Designing an antibody Fv against a copper chaperone

The target is a copper chaperone from Alsobacter soli, possibly a single domain of it, with residues written unprefixed: MRAYDLGPTGDRRGEKALEDALRASLPGDVPVGIDLQHGEVRVGSDADPQVLVFAIESAGYPVTSVEEIRS

The starting Fv, its heavy (H:) and light (L:) chains each numbered sequentially, is: VH: QVQLQQPGTELVNPGASLKMSCKTSGYDFTRHRMHWVKQTPGQGLEWIGAIRPYDGTTSYSQKFKGKATLTTDTSSSTAYMQLSSLTSEDSAVYYCARKKLSGLAYWGQGTSVTVSS VL: QIVLTQSPSSLAVSVGEKVTLSCKSSQSLSYSSSRYNYLAWYQQKSGRSPKLLLHWASIRGSGVPDRFTGSGSGTDFTLTISSVKAEDLAVYYCQQTINLEPTFGGGTKLEIK

Structure prediction before any mutation:
């Protein structure tokens, strides 16, 4: 599982737009967690982190770090 | 600008515990994991573990489970590592570090720990 | 655990020479669906903390000069210094970042003749 840490400028399209962008890039059964209060997106996939970084940033949320985490 | 501040040196007795600090500034402490790394002349660089300050979630290298304990104090933007049951094998320089994308881009100056024999 | 083997363990070169440092991984550092390799390179000067040179095998960190380039994929990776400067005297470490327990190579010491 990966955590994508978000930058401080998070006044973009909101959580729904971010979720839609992620779902468009992932199989439907992949776990996705969005925590905008603490600036983190968790994804339960080995999908290309560059694809997910682009999806998250396209929704208006800069990505500052990518971490491997336990599921 | 991101800064990680560590005490320079610690001299400790065998069998004791040591809690060392990593005081941060220039970023939102709660949004980034803090990593800890040990350096010795014989073993080089070894990853110890990481902690997420927001919820205290930790991961540890198998080698350091039971040796190192990672904590944070979000009110002071400070990460801590406690080393238990110190031996001469624990004499090393210990770094805190933070990622930028997938690399450790920000490092403290390191704490040099000497366990007296 | 993923083991990283760096070679040579040390070398001495003259200013202006091209230097190539090797890092070999016991396991692939890429996923089949990913074009990125989860490898970072660090420079450490005596008495100083490590400095990030490269991550994802070939992406330079902030402020890193163009003479430092990274290449390789899978299990075999290379750090190249195209024209060594006296200030490049350091130990160079690779690190894998693909799994939950990142590991470092043993380092390569670069000396200037």
């Amino acid at each position: 599982m990966r955590a994508y840490d978000l930058g401080p400028t998070g006044d973009r399209r909101g959580e729904k737009a971010l979720e839609d962008a992620l779902r468009a890039s992932l199989p439907g059964d992949v776990p996705v967690g969005i925590d905008l209060q603490h600036g983190e997106v968790r994804v339960g996939s080995d999908a290309d982190p560059q694809v997910l970084v682009f999806a998250i940033e396209s929704a208006g949320y800069p990505v500052t770090s990518v971490e491997e985490i336990r599921s | 600008q991101v800064q990680l501040q560590q005490p320079g040196t610690e001299l400790v007795n065998p069998g004791a515990s040591l809690k060392m600090s990593c005081k941060t500034s220039g970023y939102d402490f709660t949004r980034h994991r803090m990593h800890w790394v040990k350096q010795t002349p014989g073993q080089g660089l070894e990853w110890i573990g990481a902690i997420r300050p927001y919820d205290g979630t930790t991961s540890y290298s198998q080698k350091f489970k039971g040796k190192a304990t990672l904590t944070t104090d979000t009110s002071s933007s400070t990460a801590y590592m406690q080393l238990s049951s110190l031996t001469s094998e624990d004499s090393a320089v210990y770094y805190c570090a933070r990622k930028k994308l997938s690399g450790l881009a920000y490092w403290g100056q390191g704490t040099s720990v000497t366990v007296s024999s | 655990q993923i083991v990283l083997t760096q070679s040579p363990s040390s070398l001495a070169v003259s200013v202006g020479e091209k230097v190539t440092l090797s890092c070999k991984s016991s396991q692939s550092l890429s996923y089949s669906s990913s074009r990125y390799n989860y490898l970072a390179w660090y420079q450490q000067k005596s008495g100083r903390s490590p400095k990030l040179l490269l991550h994802w095998a070939s992406i330079r960190g902030s402020g890193v000069p163009d003479r430092f380039t990274g290449s390789g994929s899978g299990t075999d990776f290379t750090l190249t210094i195209s024209s060594v400067k006296a200030e490049d005297l350091a130990v160079y470490y690779c690190q894998q970042t693909i799994n939950l327990e990142p590991t470092f190579g043993g380092g390569t010491k670069l000396e200037i003749k």

All complexes here are modeled, and all binding outcomes are predicted from them rather than measured.

Is the starting binder improved by L:Y38D + L:G61A?

Prediction: It appears so, and this design becomes the template. In CDR-L1, L:Y38 rests against the target's helical P49, whereas aspartate finds no lasting partner in this model. L:61, in CDR-L2, has none before or after. The contacts do not explain the gain, and neither mutation can be credited alone.

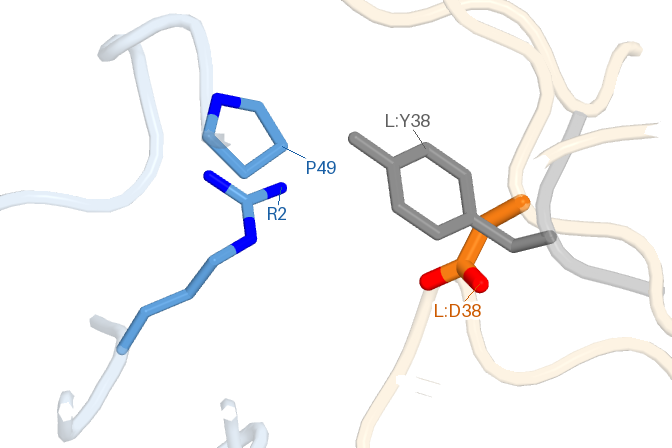
L:Y38D near target R2 and P49, with the old side chain gray, the new one orange and target residues blue. In every panel, a dashed line is a polar contact in that particular model; only those that persist from model to model count as bonds in the text.

Rate L:Y36S, in CDR-L1: helps, hurts, or neutral?

Prediction: Helps, so the template takes it on. Tyrosine lies against D48, P49 and Q50, where a target loop enters a helix, and hydrogen-bonds to Q50. Serine keeps that bond and the P49 contact while adding hydrogen bonds to D48. A small residue probably lets the loops fit more closely.

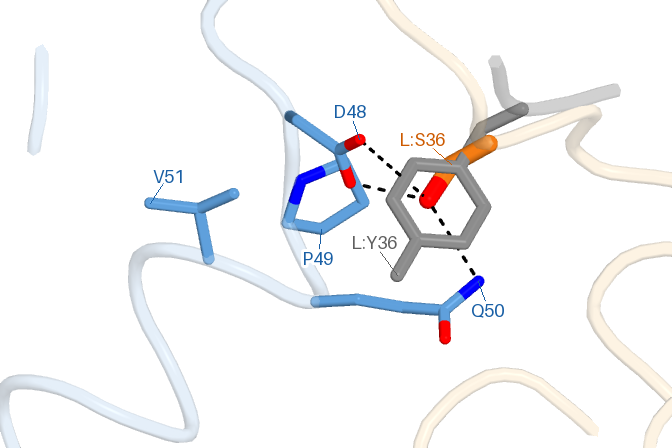
L:Y36S with target D48, P49 and Q50.

In what direction, if any, would L:Y31V + L:S34N move binding?

Prediction: No direction; the template stays. Both sit in CDR-L1. Valine trades the tyrosine's R2 contact and E68 hydrogen bond for packing on D46. Asparagine loses the serine's hydrogen bond to D48, but L:R35 now leans on that residue, perhaps compensating.

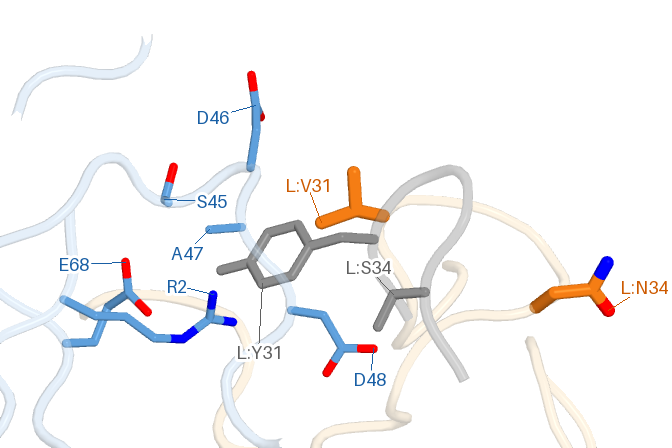
L:Y31V + L:S34N with target R2, D46, D48 and E68.

Does L:S36Y + L:D38E improve the binder?

Prediction: It appears not; binding worsens greatly, and both are dropped. Tyrosine forfeits the hydrogen bonds to D48. L:D38 forms a salt bridge with R2 in the template's model, but the longer glutamate only grazes P49. H:L101 also loses V63. The earlier comparison at L:36 suggests that tyrosine causes some of the damage; glutamate's share is unknown.

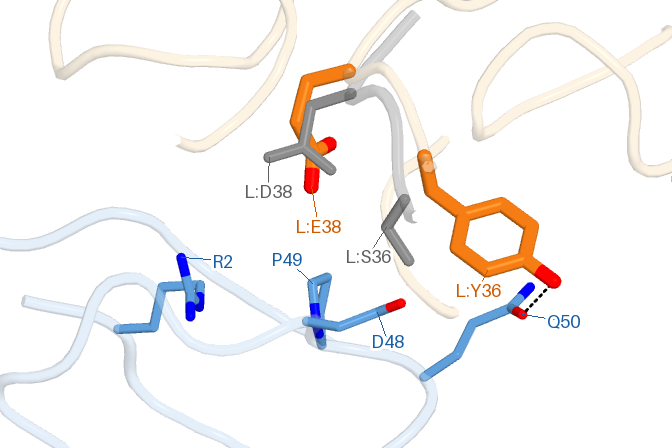
L:S36Y + L:D38E with target R2, D48, P49 and Q50.

Rate L:Y31V alone: helps, hurts, or neutral?

Prediction: Neutral, and it is not kept. Valine gives up R2 and E68 to sit against D46 and P49. L:S34 loses its hydrogen bond to D48, and L:D38 comes near the like-charged E68. The new packing may offset these costs, so an aromatic ring seems optional here.

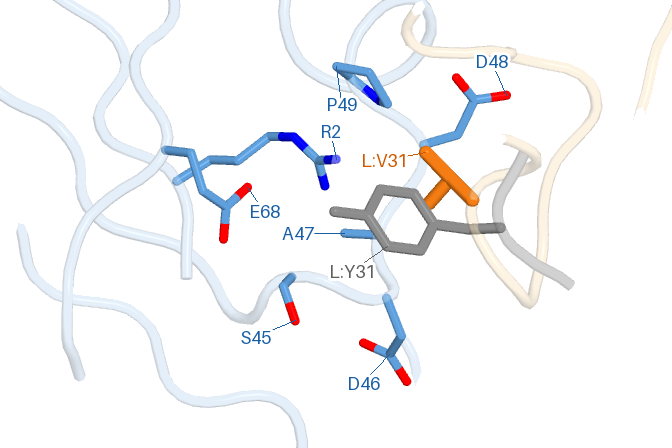
L:Y31V with target R2, D46, P49 and E68.

Which way, if any, would L:D38G move binding?

Prediction: Neither way, leaving the template unchanged. Glycine removes the salt bridge with R2, while L:W56 gains contact with V66. The charge pair looks dispensable. If L:38 contributed to the first design's gain, shedding the tyrosine's bulk may have mattered more than adding an acid.

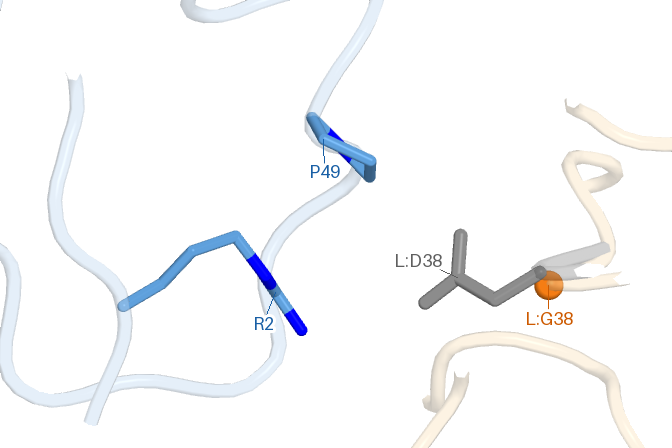
L:D38G with target R2 and P49.

Is the binder improved by H:S102L, in CDR-H3?

Prediction: It appears not; binding worsens, so serine stays. Serine only brushes V66, on a target strand, and leucine packs against it. That hydrophobic pairing looks attractive, and the contacts do not explain the loss. Extra bulk might strain the neighboring H:L101, whose backbone bonds to this strand.

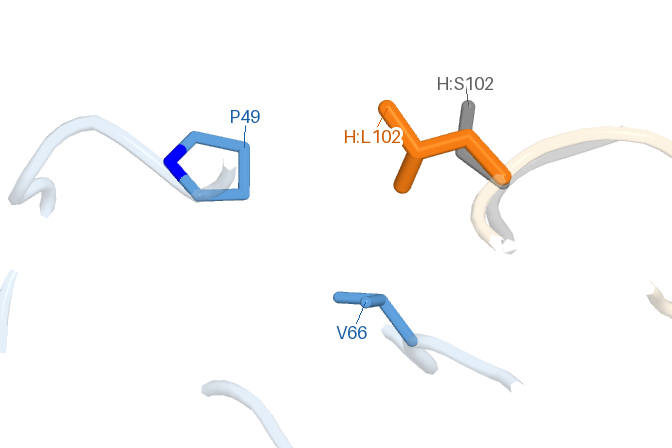
H:S102L with target P49 and V66.

Rate L:S36G: helps, hurts, or neutral?

Prediction: Neutral; the template keeps serine. Glycine loses the hydrogen bonds to D48 and Q50, making only slight contact. Meanwhile L:Y31 settles on D48, L:S32 bonds to the D46 backbone, and L:D38 nears the like-charged E68. Since glycine matches serine and tyrosine trails it, smallness probably matters more than the hydroxyl.

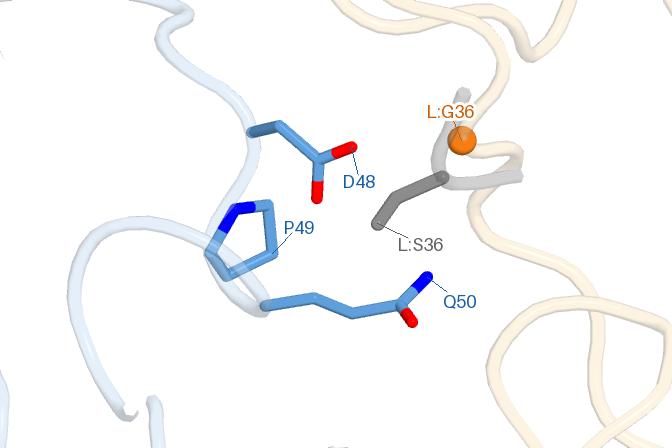
L:S36G with target D48, P49 and Q50.

In what direction, if any, would L:P102L, in CDR-L3, move binding?

Prediction: Upward, and this design is the new template. Proline has no stable target contact, while leucine packs against the strand residue E68. H:K99 switches its salt bridge from E67 to E68, and backbone hydrogen bonds appear from H:Y60 to R70 and L:T97 to R2. Leucine may both cover the glutamate's nonpolar stem and free the loop to reseat.

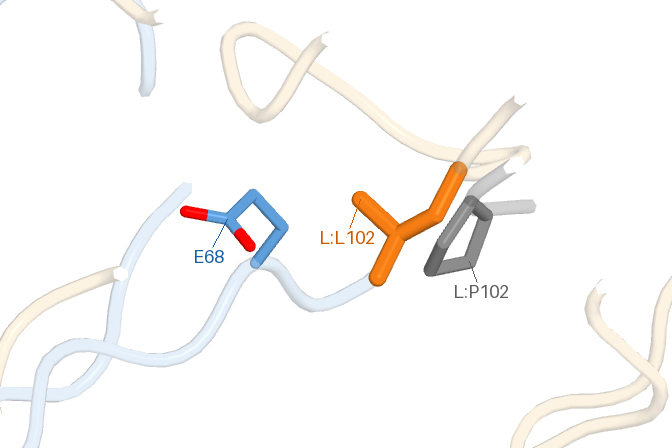
L:P102L with target E68.

Is the binder improved by L:S34G?

Prediction: It appears not; little changes, and the mutation is set aside. Serine touches and hydrogen-bonds to D48, which glycine merely skims. That bond seems to contribute little, perhaps because water can replace it.

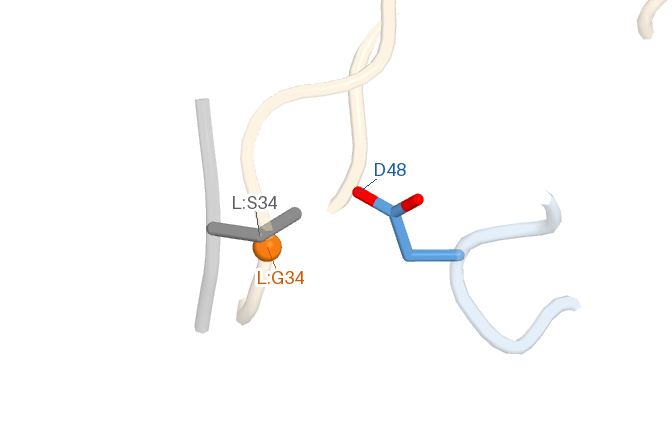
L:S34G with target D48.

Rate L:S34I: helps, hurts, or neutral?

Prediction: Hurts, so the template stands. Isoleucine loses contact with D48, and elsewhere H:R31 approaches the like-charged R12. Glycine also gives up the hydrogen bond without penalty, so the likelier problem is a branched, hydrophobic side chain in a loop facing an acid.

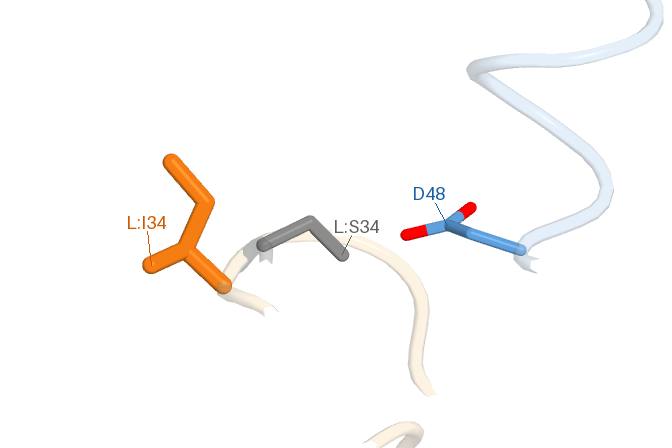
L:S34I with target D48.

Which way, if any, would L:S33N + L:R35P move binding?

Prediction: It stays put, and neither is adopted. These CDR-L1 positions make no sustained target contact before or after. The loop seems to tolerate even proline's restricted backbone here.

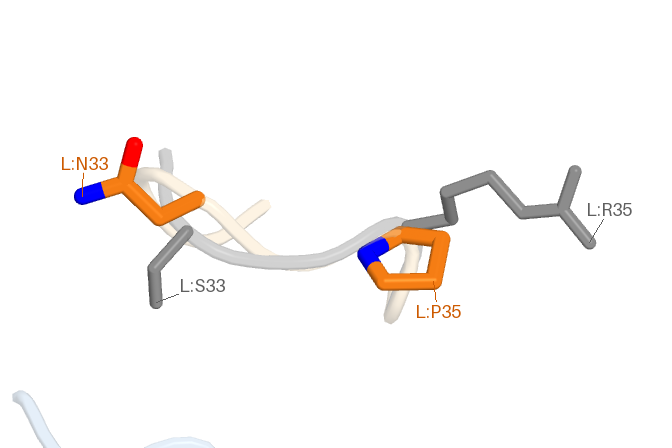
L:S33N + L:R35P, with no target residue close enough to draw.

Does L:R35P + L:E101D improve the binder?

Prediction: It appears not; binding is about the same, and the template remains. L:35 again stays clear of the target. In CDR-L3, the shorter aspartate turns a glancing contact with R70 into a salt bridge, while H:R31 nears R12. The bridge may be worth little, or be offset by that repulsion.

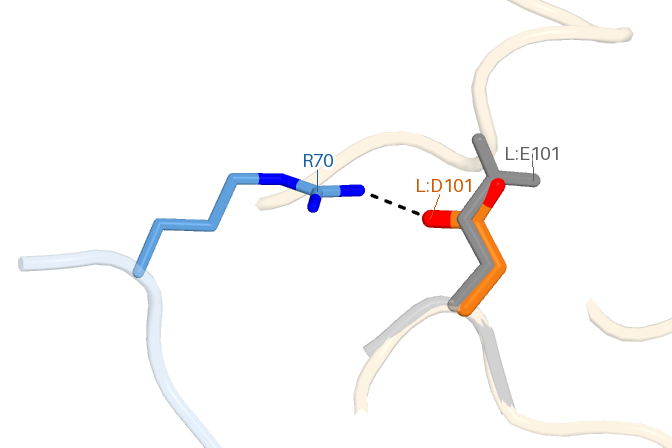
L:E101D with target R70.

Rate H:Y54N + L:S36K: helps, hurts, or neutral?

Prediction: Hurts, and both are discarded. In CDR-H2, tyrosine packs on and hydrogen-bonds to the target loop residue H38, which asparagine scarcely reaches. Lysine lies against D48 and Q50 without the serine's hydrogen bonds, and forms no salt bridge. This fits a preference for small residues at L:36, but either mutation could be responsible.

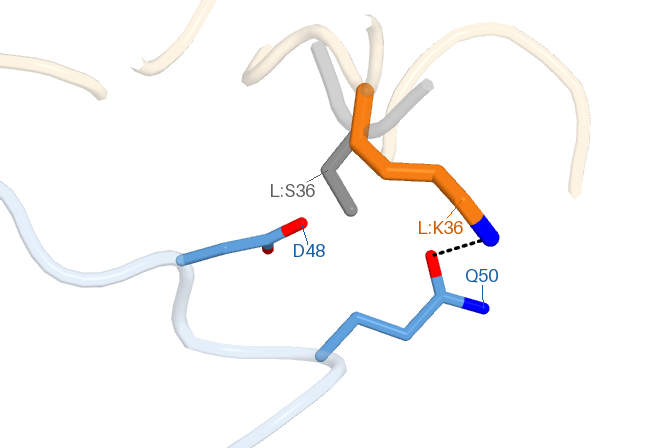
L:S36K with target D48 and Q50.

In what direction, if any, would H:R33Y + H:S102A move binding?

Prediction: Downward, so neither is carried forward. In CDR-H1, arginine forms salt bridges with D5 and E40 on the target's strands, despite the nearby positive R42. Tyrosine keeps the E67 contact and adds I69 but loses both bridges. Alanine drops the faint V66 contact, and H:K99 loses its bridge to E68. The missing charge pairs are a plausible cause, though neither mutation is tested alone.

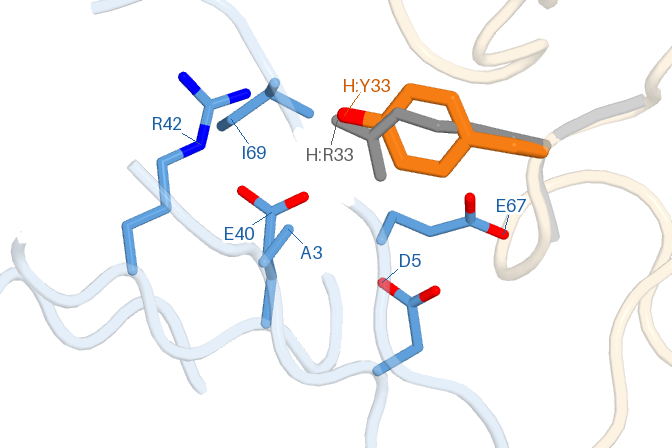
H:R33Y with target D5, E40, R42, E67 and I69.

The best design carries L:Y36S + L:Y38D + L:G61A + L:P102L. It has a confidently modeled interface and is predicted to bind far better than the start: VH: QVQLQQPGTELVNPGASLKMSCKTSGYDFTRHRMHWVKQTPGQGLEWIGAIRPYDGTTSYSQKFKGKATLTTDTSSSTAYMQLSSLTSEDSAVYYCARKKLSGLAYWGQGTSVTVSS VL: QIVLTQSPSSLAVSVGEKVTLSCKSSQSLSYSSSRSNDLAWYQQKSGRSPKLLLHWASIRASGVPDRFTGSGSGTDFTLTISSVKAEDLAVYYCQQTINLELTFGGGTKLEIK

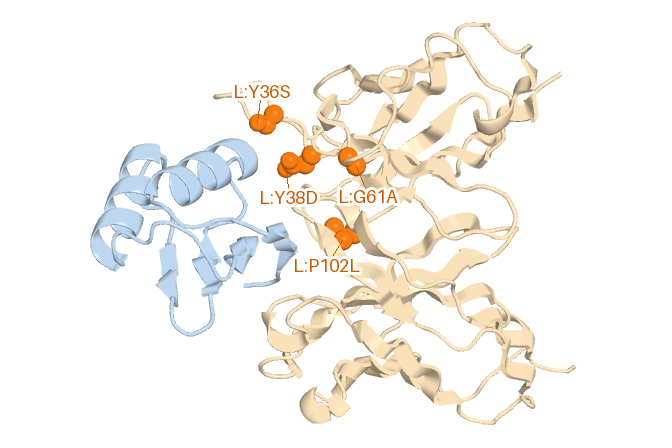
The whole final complex, with the target pale blue, the binder pale orange and side chains that differ from the start as orange spheres.

The predictions favor keeping the heavy chain's hold on the target's strands. H:R33 and H:R52 supply positive charge to the D5/E40 patch, H:K99 pairs with E68, H:H32 and H:H35 hydrogen-bond to S65 and E67, and the H:L101 backbone bonds to T64 and V66. H:Y54 adds a ring against H38. These roles rest mainly on modeled contacts, since none is mutated alone.

On the light chain, the predictions favor leucine at L:102 against E68, alongside L:L100 on E68, I69 and R70. Facing D48, P49 and Q50, they favor small residues: serine or glycine at L:34 and L:36, and aspartate or glycine at L:38. They argue against tyrosine at L:36, isoleucine at L:34 and leucine at H:102, and suggest caution with lysine at L:36 and glutamate at L:38. Around CDR-L1, room to fit appears to matter more than any single hydrogen bond or salt bridge.